Engineer: What is the target, and where does the binder sit?

Analyst: It is collectin subfamily member 10 from Ovalentaria, possibly a single domain. The site runs along a helical stretch, with neighboring strands and loops. All structures and binding effects here come from prediction, not laboratory measurement.

Engineer: The target sequence is: MLYCVCTMCDCGRYRKVVGQLDISVGKLGNAVKFVKNVVLGLRETEERYYLLVKEPKRFREALMNCKLRGGTLAMPKSTNTNRLMADYVSQAGLTRVYIGVQTQTKDVVKEELQPNTNSSCVELLSTGTWAHVECEATMFFICEFPKIKIVLKLSKIGFPLLISFSFYS

The starting design, a two-helix minibinder, is: SSDELEELEKEVKFLQRPSNKDFEDFEEFMNDYMEELAEKAKKSGSKKLEEKLKAAKAEMAAIKAKKKKMDRLIEKFNELKSQ

Modelled complex:
């Protein structure tokens, strides 16, 4: 139950501040949703956000682009994530993207890479299959960003604010 | 969609300034009020004043939580916009 906390305090000022904060939170929430869903078209799981970047780049440049955005190249670590990413590729009208696969990953994924060793990079196809690709090829890519549930007290210090997106789910 | 984003940017900047000022003024007022209330409750031993102090602290905590959420949403909007 919400009520004025005292007769000695200005209940008008209290109601003004609460009302302004409630309105601002609502409008900002809608603004964030608009940018997330309409402008960017992000996809998400419980732990991560995914952004398909429609700026074709070579692998190293794609990785750096994701890093500059505060994330990294997306690495599907489960069949659920792989399917979400493949669907994202397909829904964007594309057939392939770079992914940030490390050769030591043991997660459950559908694709077995072919023994062709001339390629050192990996693409995800819209079908969910992984394939070797030359790292000098230019193609679109998916970045991933962690969801962070912890409120960052360190934002007052101004150092390293790698906050990604996690305060509503 | 480009025009809509520009309007949202203006709205976000507009929301930021007045909310910060009003919140800071209210926070200062409430801190002074709670200090006075704590002193009066200590001197008198009044249970009623102690309950008022507890309620004021709870409301201030709730308002601070709303302010933190607002600040996080502004940060998130700016970060997403820069993508």
């Amino acid at each position: 139950m919400l009520y004025c906390v005292c007769t000695m305090c200005d209940c008008g000022r209290y109601r003004k501040v609460v009302g302004q904060l409630d309105i601002s939170v609502g409008k900002l929430g809608n603004a964030v949703k608009f940018v997330k869903n309409v402008v960017l078209g992000l996809r998400e799981t419980e732990e991560r956000y995914y952004l398909l970047v429609k700026e074709p780049k070579r692998f190293r440049e794609a990785l750096m682009n994701c890093k500059l955005r505060g994330g990294t190249l997306a690495m599907p670590k489960s069949t659920n994530t792989n399917r979400l990413m493949a669907d994202y590729v397909s829904q964007a009208g594309l057939t392939r993207v770079y992914i940030g696969v490390q050769t030591q990953t043991k997660d459950v994924v559908k694709e077995e890479l072919q023994p062709n060793t001339n390629s050192s990079c990996v693409e995800l196809l819209s079908t969910g299959t992984w394939a070797h690709v030359e790292c000098e090829a230019t193609m679109f890519f998916i970045c991933e960003f962690p969801k962070i549930k912890i409120v960052l007290k360190l934002s007052k210090i101004g150092f390293p604010l790698l906050i990604s997106f996690s305060f509503y789910s | 969609s480009s025009d809509e984003l520009e309007e949202l940017e203006k709205e976000v900047k507009f929301l930021q300034r007045p909310s910060n000022k009003d919140f800071e003024d209210f926070e200062e007022f409430m801190n002074d009020y709670m200090e006075e209330l704590a002193e009066k409750a200590k001197k008198s031993g009044s249970k009623k004043l102690e309950e008022k102090l507890k309620a004021a602290k709870a409301e201030m905590a709730a308002i601070k939580a709303k302010k933190k959420k607002m600040d996080r949403l502004i940060e998130k909007f700016n970060e997403l916009k820069s993508q």

Does a variant with lysine 67 to methionine, arginine 72 to tryptophan, leucine 73 to tyrosine and leucine 80 to isoleucine hold the target more tightly?

Analyst: Seemingly not; its predicted grip loosens greatly, with no reliable pose. All lie in the second helix, where Leu73 rests against the target's Val25, Leu28 and Gly29. Tyrosine may crowd that spot, but the mutations can't be separated.

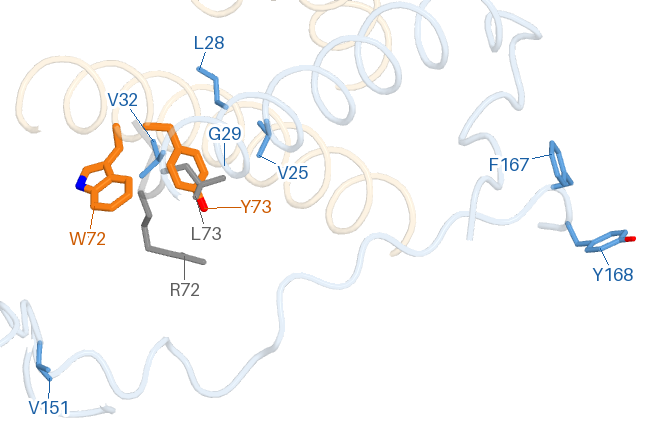
Leucine 73 to tyrosine and arginine 72 to tryptophan near target Val25, Leu28 and Val151, with old side chains gray, new ones orange and target residues blue. Each close-up shows one of several predicted models, with close polar atoms joined by dashes; the discussion ignores those that don't recur across predictions.

Engineer: Would glutamine 83 to glutamate make a stronger or weaker candidate?

Analyst: Far weaker, the prediction suggests, and its placement is uncertain. This terminal glutamine touches the target's Leu40 and Phe145 and hydrogen-bonds with Arg69. Despite that arginine, a negative charge probably suits the greasy surroundings poorly.

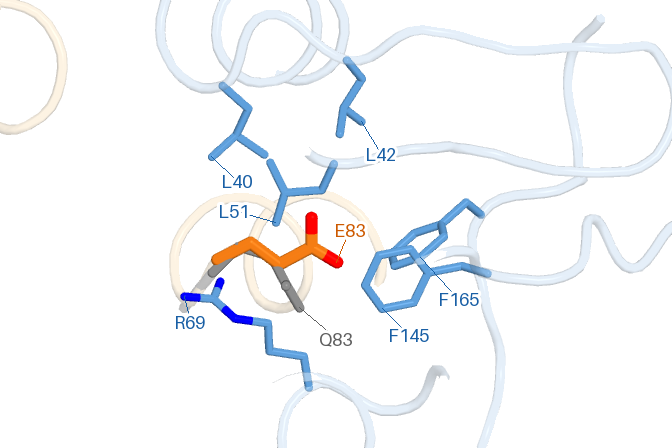
Glutamine 83 to glutamate, overlaid on the parent pose near target Leu40, Arg69 and Phe145.

Engineer: Would leucine 15 to alanine, phenylalanine 26 to tyrosine, isoleucine 63 to threonine and glutamate 79 to glutamine be preferred over the parent sequence?

Analyst: No, the parent is predicted to bind far better, and the variant has no dependable pose. Leu15 covers the target's Ser24, Lys27 and Leu28, while Phe26 and Ile63 meet its Tyr14 from opposite binder helices. Shrinking these or adding hydroxyls plausibly erodes hydrophobic packing.

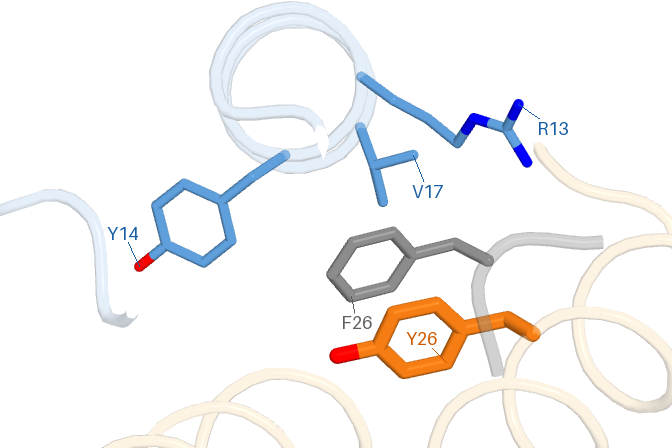
Phenylalanine 26 to tyrosine, overlaid on the parent pose near target Arg13, Tyr14 and Val17.

Engineer: Do leucine 8 to serine, alanine 56 to methionine, glutamate 59 to alanine and glutamate 79 to aspartate tighten the hold?

Analyst: Seemingly not; the modelled grip loosens and the pose is unresolved. Serine may forfeit Leu8's packing on the target's Ala31 and Phe34, and alanine cannot make Glu59's hydrogen bond to its Tyr14. The other positions have no steady contact.

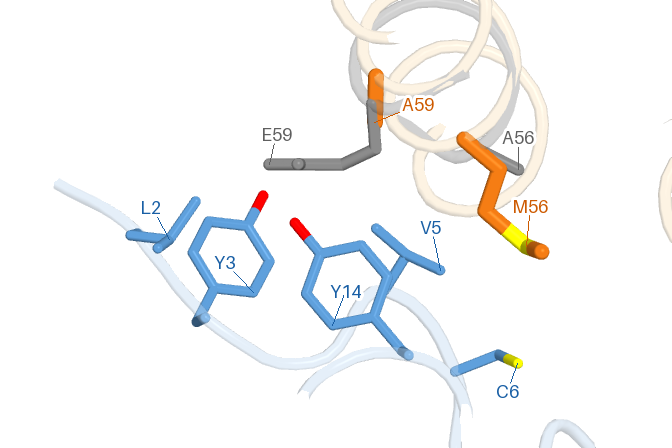
Glutamate 59 to alanine and alanine 56 to methionine, overlaid on the parent pose near target Val5 and Tyr14.

Engineer: Stronger or weaker with glutamate 11 to aspartate, leucine 15 to arginine and glutamate 75 to arginine?

Analyst: Much weaker, as computed, with no trustworthy pose. In the first helix, Glu11 forms a salt bridge with the target's Lys27. Aspartate may fall short, while Arg15 would bring a like charge beside that lysine.

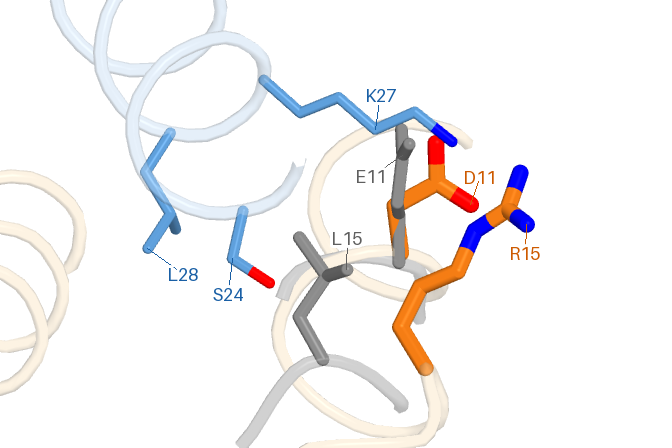
Leucine 15 to arginine and glutamate 11 to aspartate, overlaid on the parent pose near target Lys27 and Leu28.

Engineer: Would lysine 66 to tyrosine, methionine 70 to arginine, leucine 73 to valine and glutamine 83 to valine be preferred?

Analyst: No, the parent's predicted binding is far better, and the variant can't be placed reliably. All replace contact residues. Tyrosine cannot reproduce Lys66's salt bridge to the target's Asp22, and arginine puts charge where Met70 meets its Ser24. Any could matter.

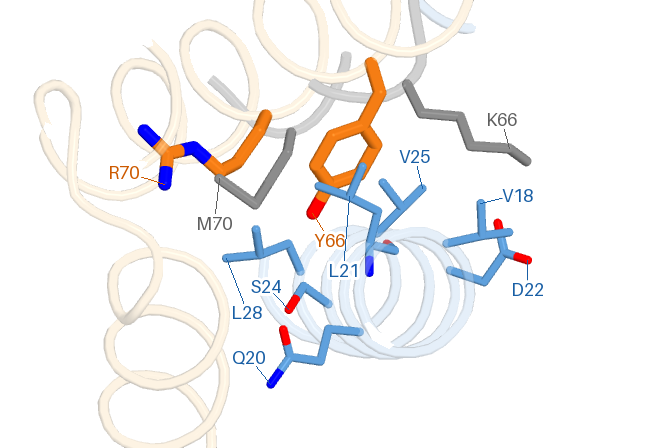
Lysine 66 to tyrosine and methionine 70 to arginine, overlaid on the parent pose near target Leu21, Asp22 and Ser24.

Engineer: Is the hold tighter with valine 12 to proline, phenylalanine 77 to histidine and lysine 81 to isoleucine?

Analyst: Seemingly not; the predicted grip is far looser, with no settled pose. Proline could disrupt the first helix where Val12 meets the target's Leu28. Histidine is also more polar than Phe77, which lies against the target's Ala31 and Val35.

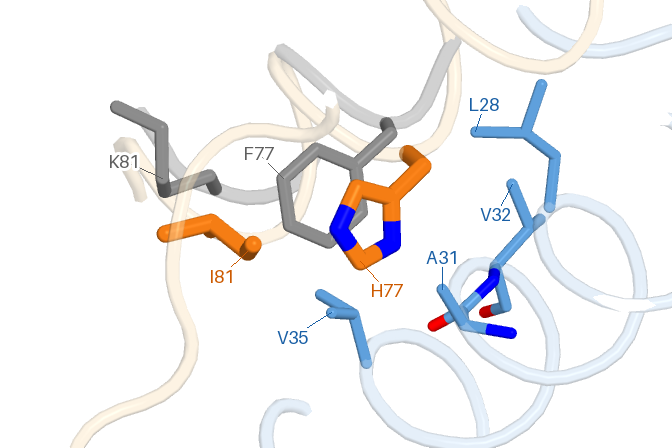
Phenylalanine 77 to histidine and lysine 81 to isoleucine, overlaid on the parent pose near target Ala31 and Val35.

Engineer: What kind of candidate do alanine 55 to glutamine, lysine 76 to tyrosine and glutamine 83 to aspartate make?

Analyst: A weaker one, it seems from the model, and the pose shifts. Tyr76 keeps the target's Val32 and adds Phe165, while Gln55 only grazes its Tyr3. Asp83 loses the target's Leu40, Phe145 and Arg69, consistent with acids suiting that position badly.

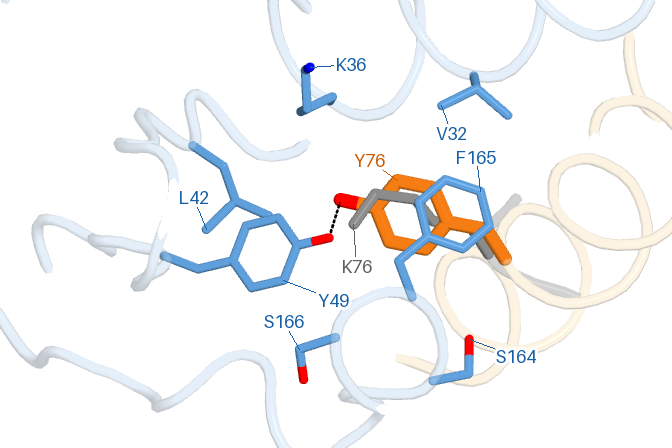
Lysine 76 to tyrosine near target Val32, Lys36 and Phe165.

Engineer: Would leucine 73 to asparagine alone be preferred?

Analyst: No, the parent is expected to bind better, and the variant's pose is uncertain. A polar amide probably substitutes poorly for leucine against the target's nonpolar Val25, Leu28 and Gly29.

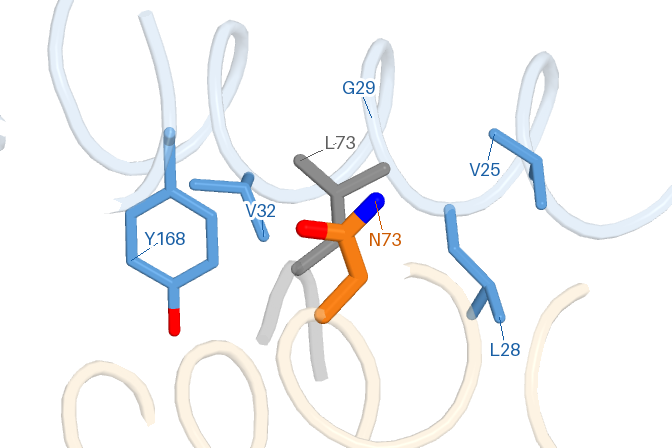
Leucine 73 to asparagine near target Val25, Leu28 and Gly29.

Engineer: Does aspartate 22 to leucine hold on more tightly?

Analyst: Seemingly yes, by prediction, and it becomes the parent sequence. This first-helix position trades a salt bridge with the target's Lys16 for packing against Lys16, Val17 and Gln20. The pose shifts: the binder's Ser19 gains a hydrogen bond to Gln20, while Glu59 loses its bond to Tyr14. Covering nonpolar surface appears worth more here than pairing charges.

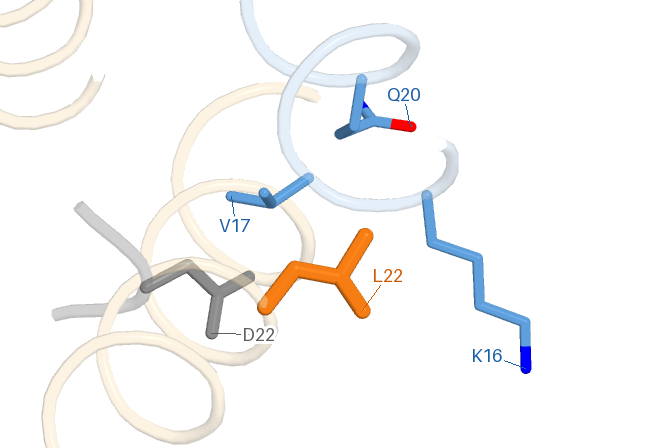
Aspartate 22 to leucine near target Lys16, Val17 and Gln20.

Engineer: Stronger or weaker with glutamate 59 to aspartate, isoleucine 63 to valine, arginine 72 to lysine and lysine 76 to glutamate?

Analyst: Stronger, the prediction suggests, so these second-helix mutations all carry forward. Glu76 keeps the target's Val32 and gains a salt bridge to Lys36, which lysine could have repelled. The shorter Asp59 and Val63 still reach the target's Tyr14, and Lys72 makes no steady contact. The charge reversal is a plausible but unisolated cause.

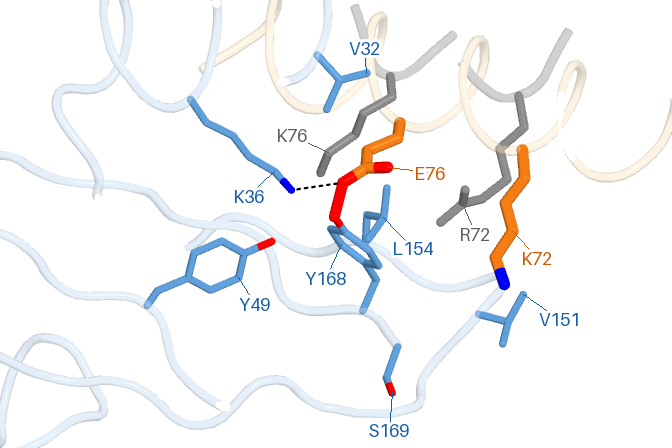
Lysine 76 to glutamate and arginine 72 to lysine near target Val32 and Lys36.

Engineer: Would leucine 8 to valine, phenylalanine 26 to isoleucine, tyrosine 33 to leucine and leucine 73 to glycine be preferred?

Analyst: No, the parent is predicted to bind much better, and no convincing pose emerges. Every side chain shrinks. Phe26's ring lies across the target's Arg13, Tyr14 and Val17, and glycine both removes Leu73's packing and tends to destabilize helices.

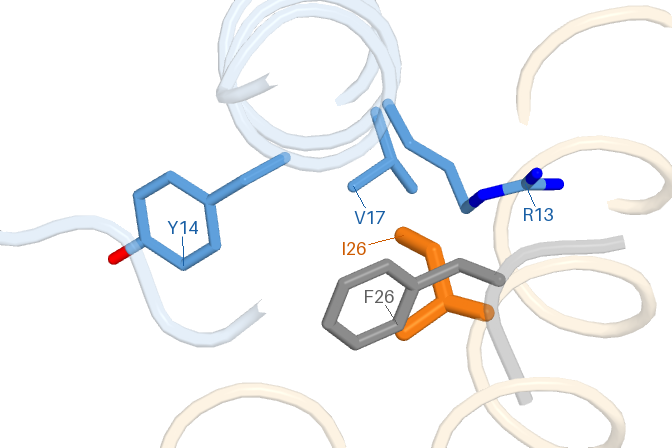
Phenylalanine 26 to isoleucine, overlaid on the parent pose near target Arg13, Tyr14 and Val17.

Engineer: Do leucine 5 to phenylalanine, glutamate 76 to methionine and glutamine 83 to tyrosine tighten the hold?

Analyst: Seemingly yes, as modelled, making this the parent sequence. Leu5 only brushed the target's Val35; Phe5 rests on Val35 and Val39. Where Gln83 packed only against the target's Leu40, Tyr83 also reaches Leu42, Tyr49 and Phe145, with a backbone hydrogen bond to Arg69. Met76 keeps the target's Val32, but the salt bridges to its Lys36 and Lys27 disappear. Broader hydrophobic coverage may outweigh those losses.

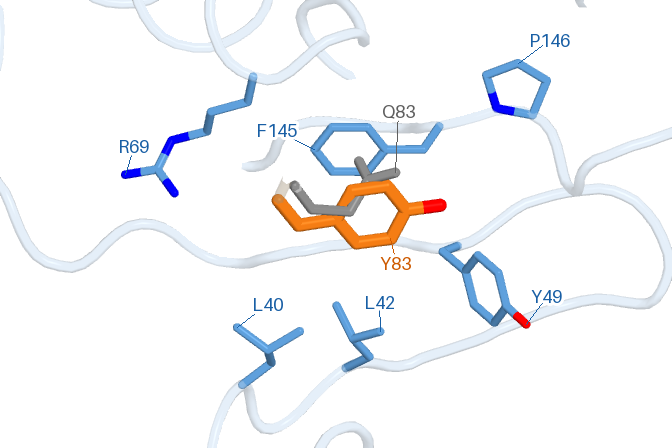
Glutamine 83 to tyrosine, with the old binder overlaid on the new pose, near target Leu40, Leu42, Tyr49 and Phe145.

Engineer: Stronger or weaker with phenylalanine 29 to tyrosine, lysine 67 to histidine and serine 82 to glutamate?

Analyst: Weaker, it seems from the prediction. Tyr29 keeps the target's Asp10 and Arg13 and adds a hydrogen bond to Asp10. His67 still meets its Leu21, and Glu82 still only skims its Arg69. The binder's Tyr83 loses Leu42, but the contacts don't clearly explain the decline.

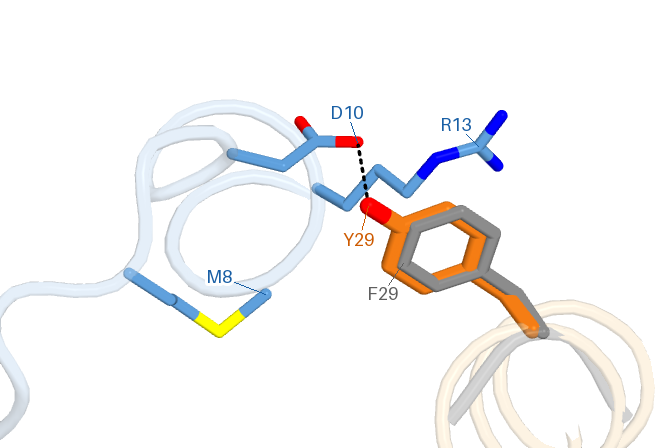
Phenylalanine 29 to tyrosine, with the old binder overlaid on the new pose, near target Asp10 and Arg13.

Engineer: Would glutamate 4 to glutamine, phenylalanine 5 to leucine and leucine 22 to tyrosine be preferred?

Analyst: No; neither is predicted to bind better, so the parent stays. Tyr22 covers the same target residues as leucine. Gln4 picks up the target's Phe34 while Leu5 gives up its Val39, so the changes may offset each other.

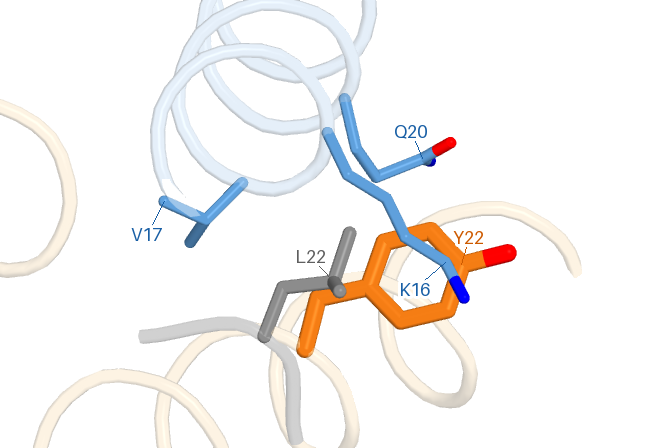
Leucine 22 to tyrosine near target Lys16, Val17 and Gln20.

Engineer: Which design is best overall?

Analyst: The one carrying Phe5, Leu22, Asp59, Val63, Lys72, Met76 and Tyr83, predicted to bind far better than the start, with a confidently modelled interface: SSDEFEELEKEVKFLQRPSNKLFEDFEEFMNDYMEELAEKAKKSGSKKLEEKLKAAKADMAAVKAKKKKMDKLIEMFNELKSY

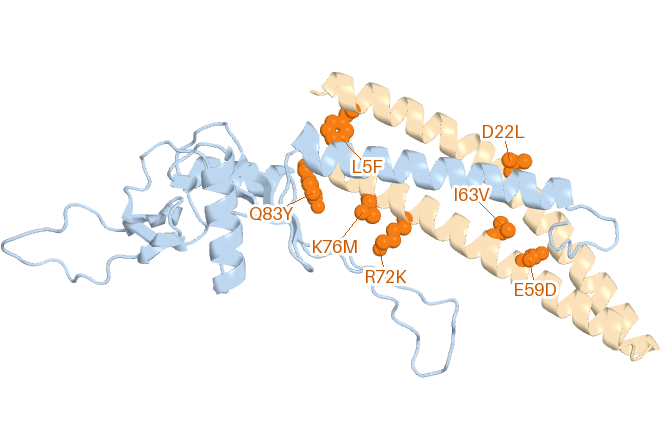
The final complex, with the target pale blue, the binder pale orange and side chains differing from the start as orange spheres.

Engineer: What does this target want from a binder?

Analyst: The predictions favor hydrophobic coverage along its helical stretch. The clearest cases are binder Leu22 against target Val17 and Gln20, and binder Leu73 against target Val25, Leu28 and Gly29. Grouped mutations suggest keeping nonpolar Val12, Leu15, Phe26 and Phe77, and Lys66 opposite the target's Asp22. An aromatic at 83 seems to suit the target's Leu40, Tyr49 and Phe145, while position 76 accepts glutamate or methionine.

The predictions discourage acids at 83, small or polar residues at 73, and probably proline or glycine within the helices. An extra hydrogen bond or salt bridge is no guarantee of better predicted binding.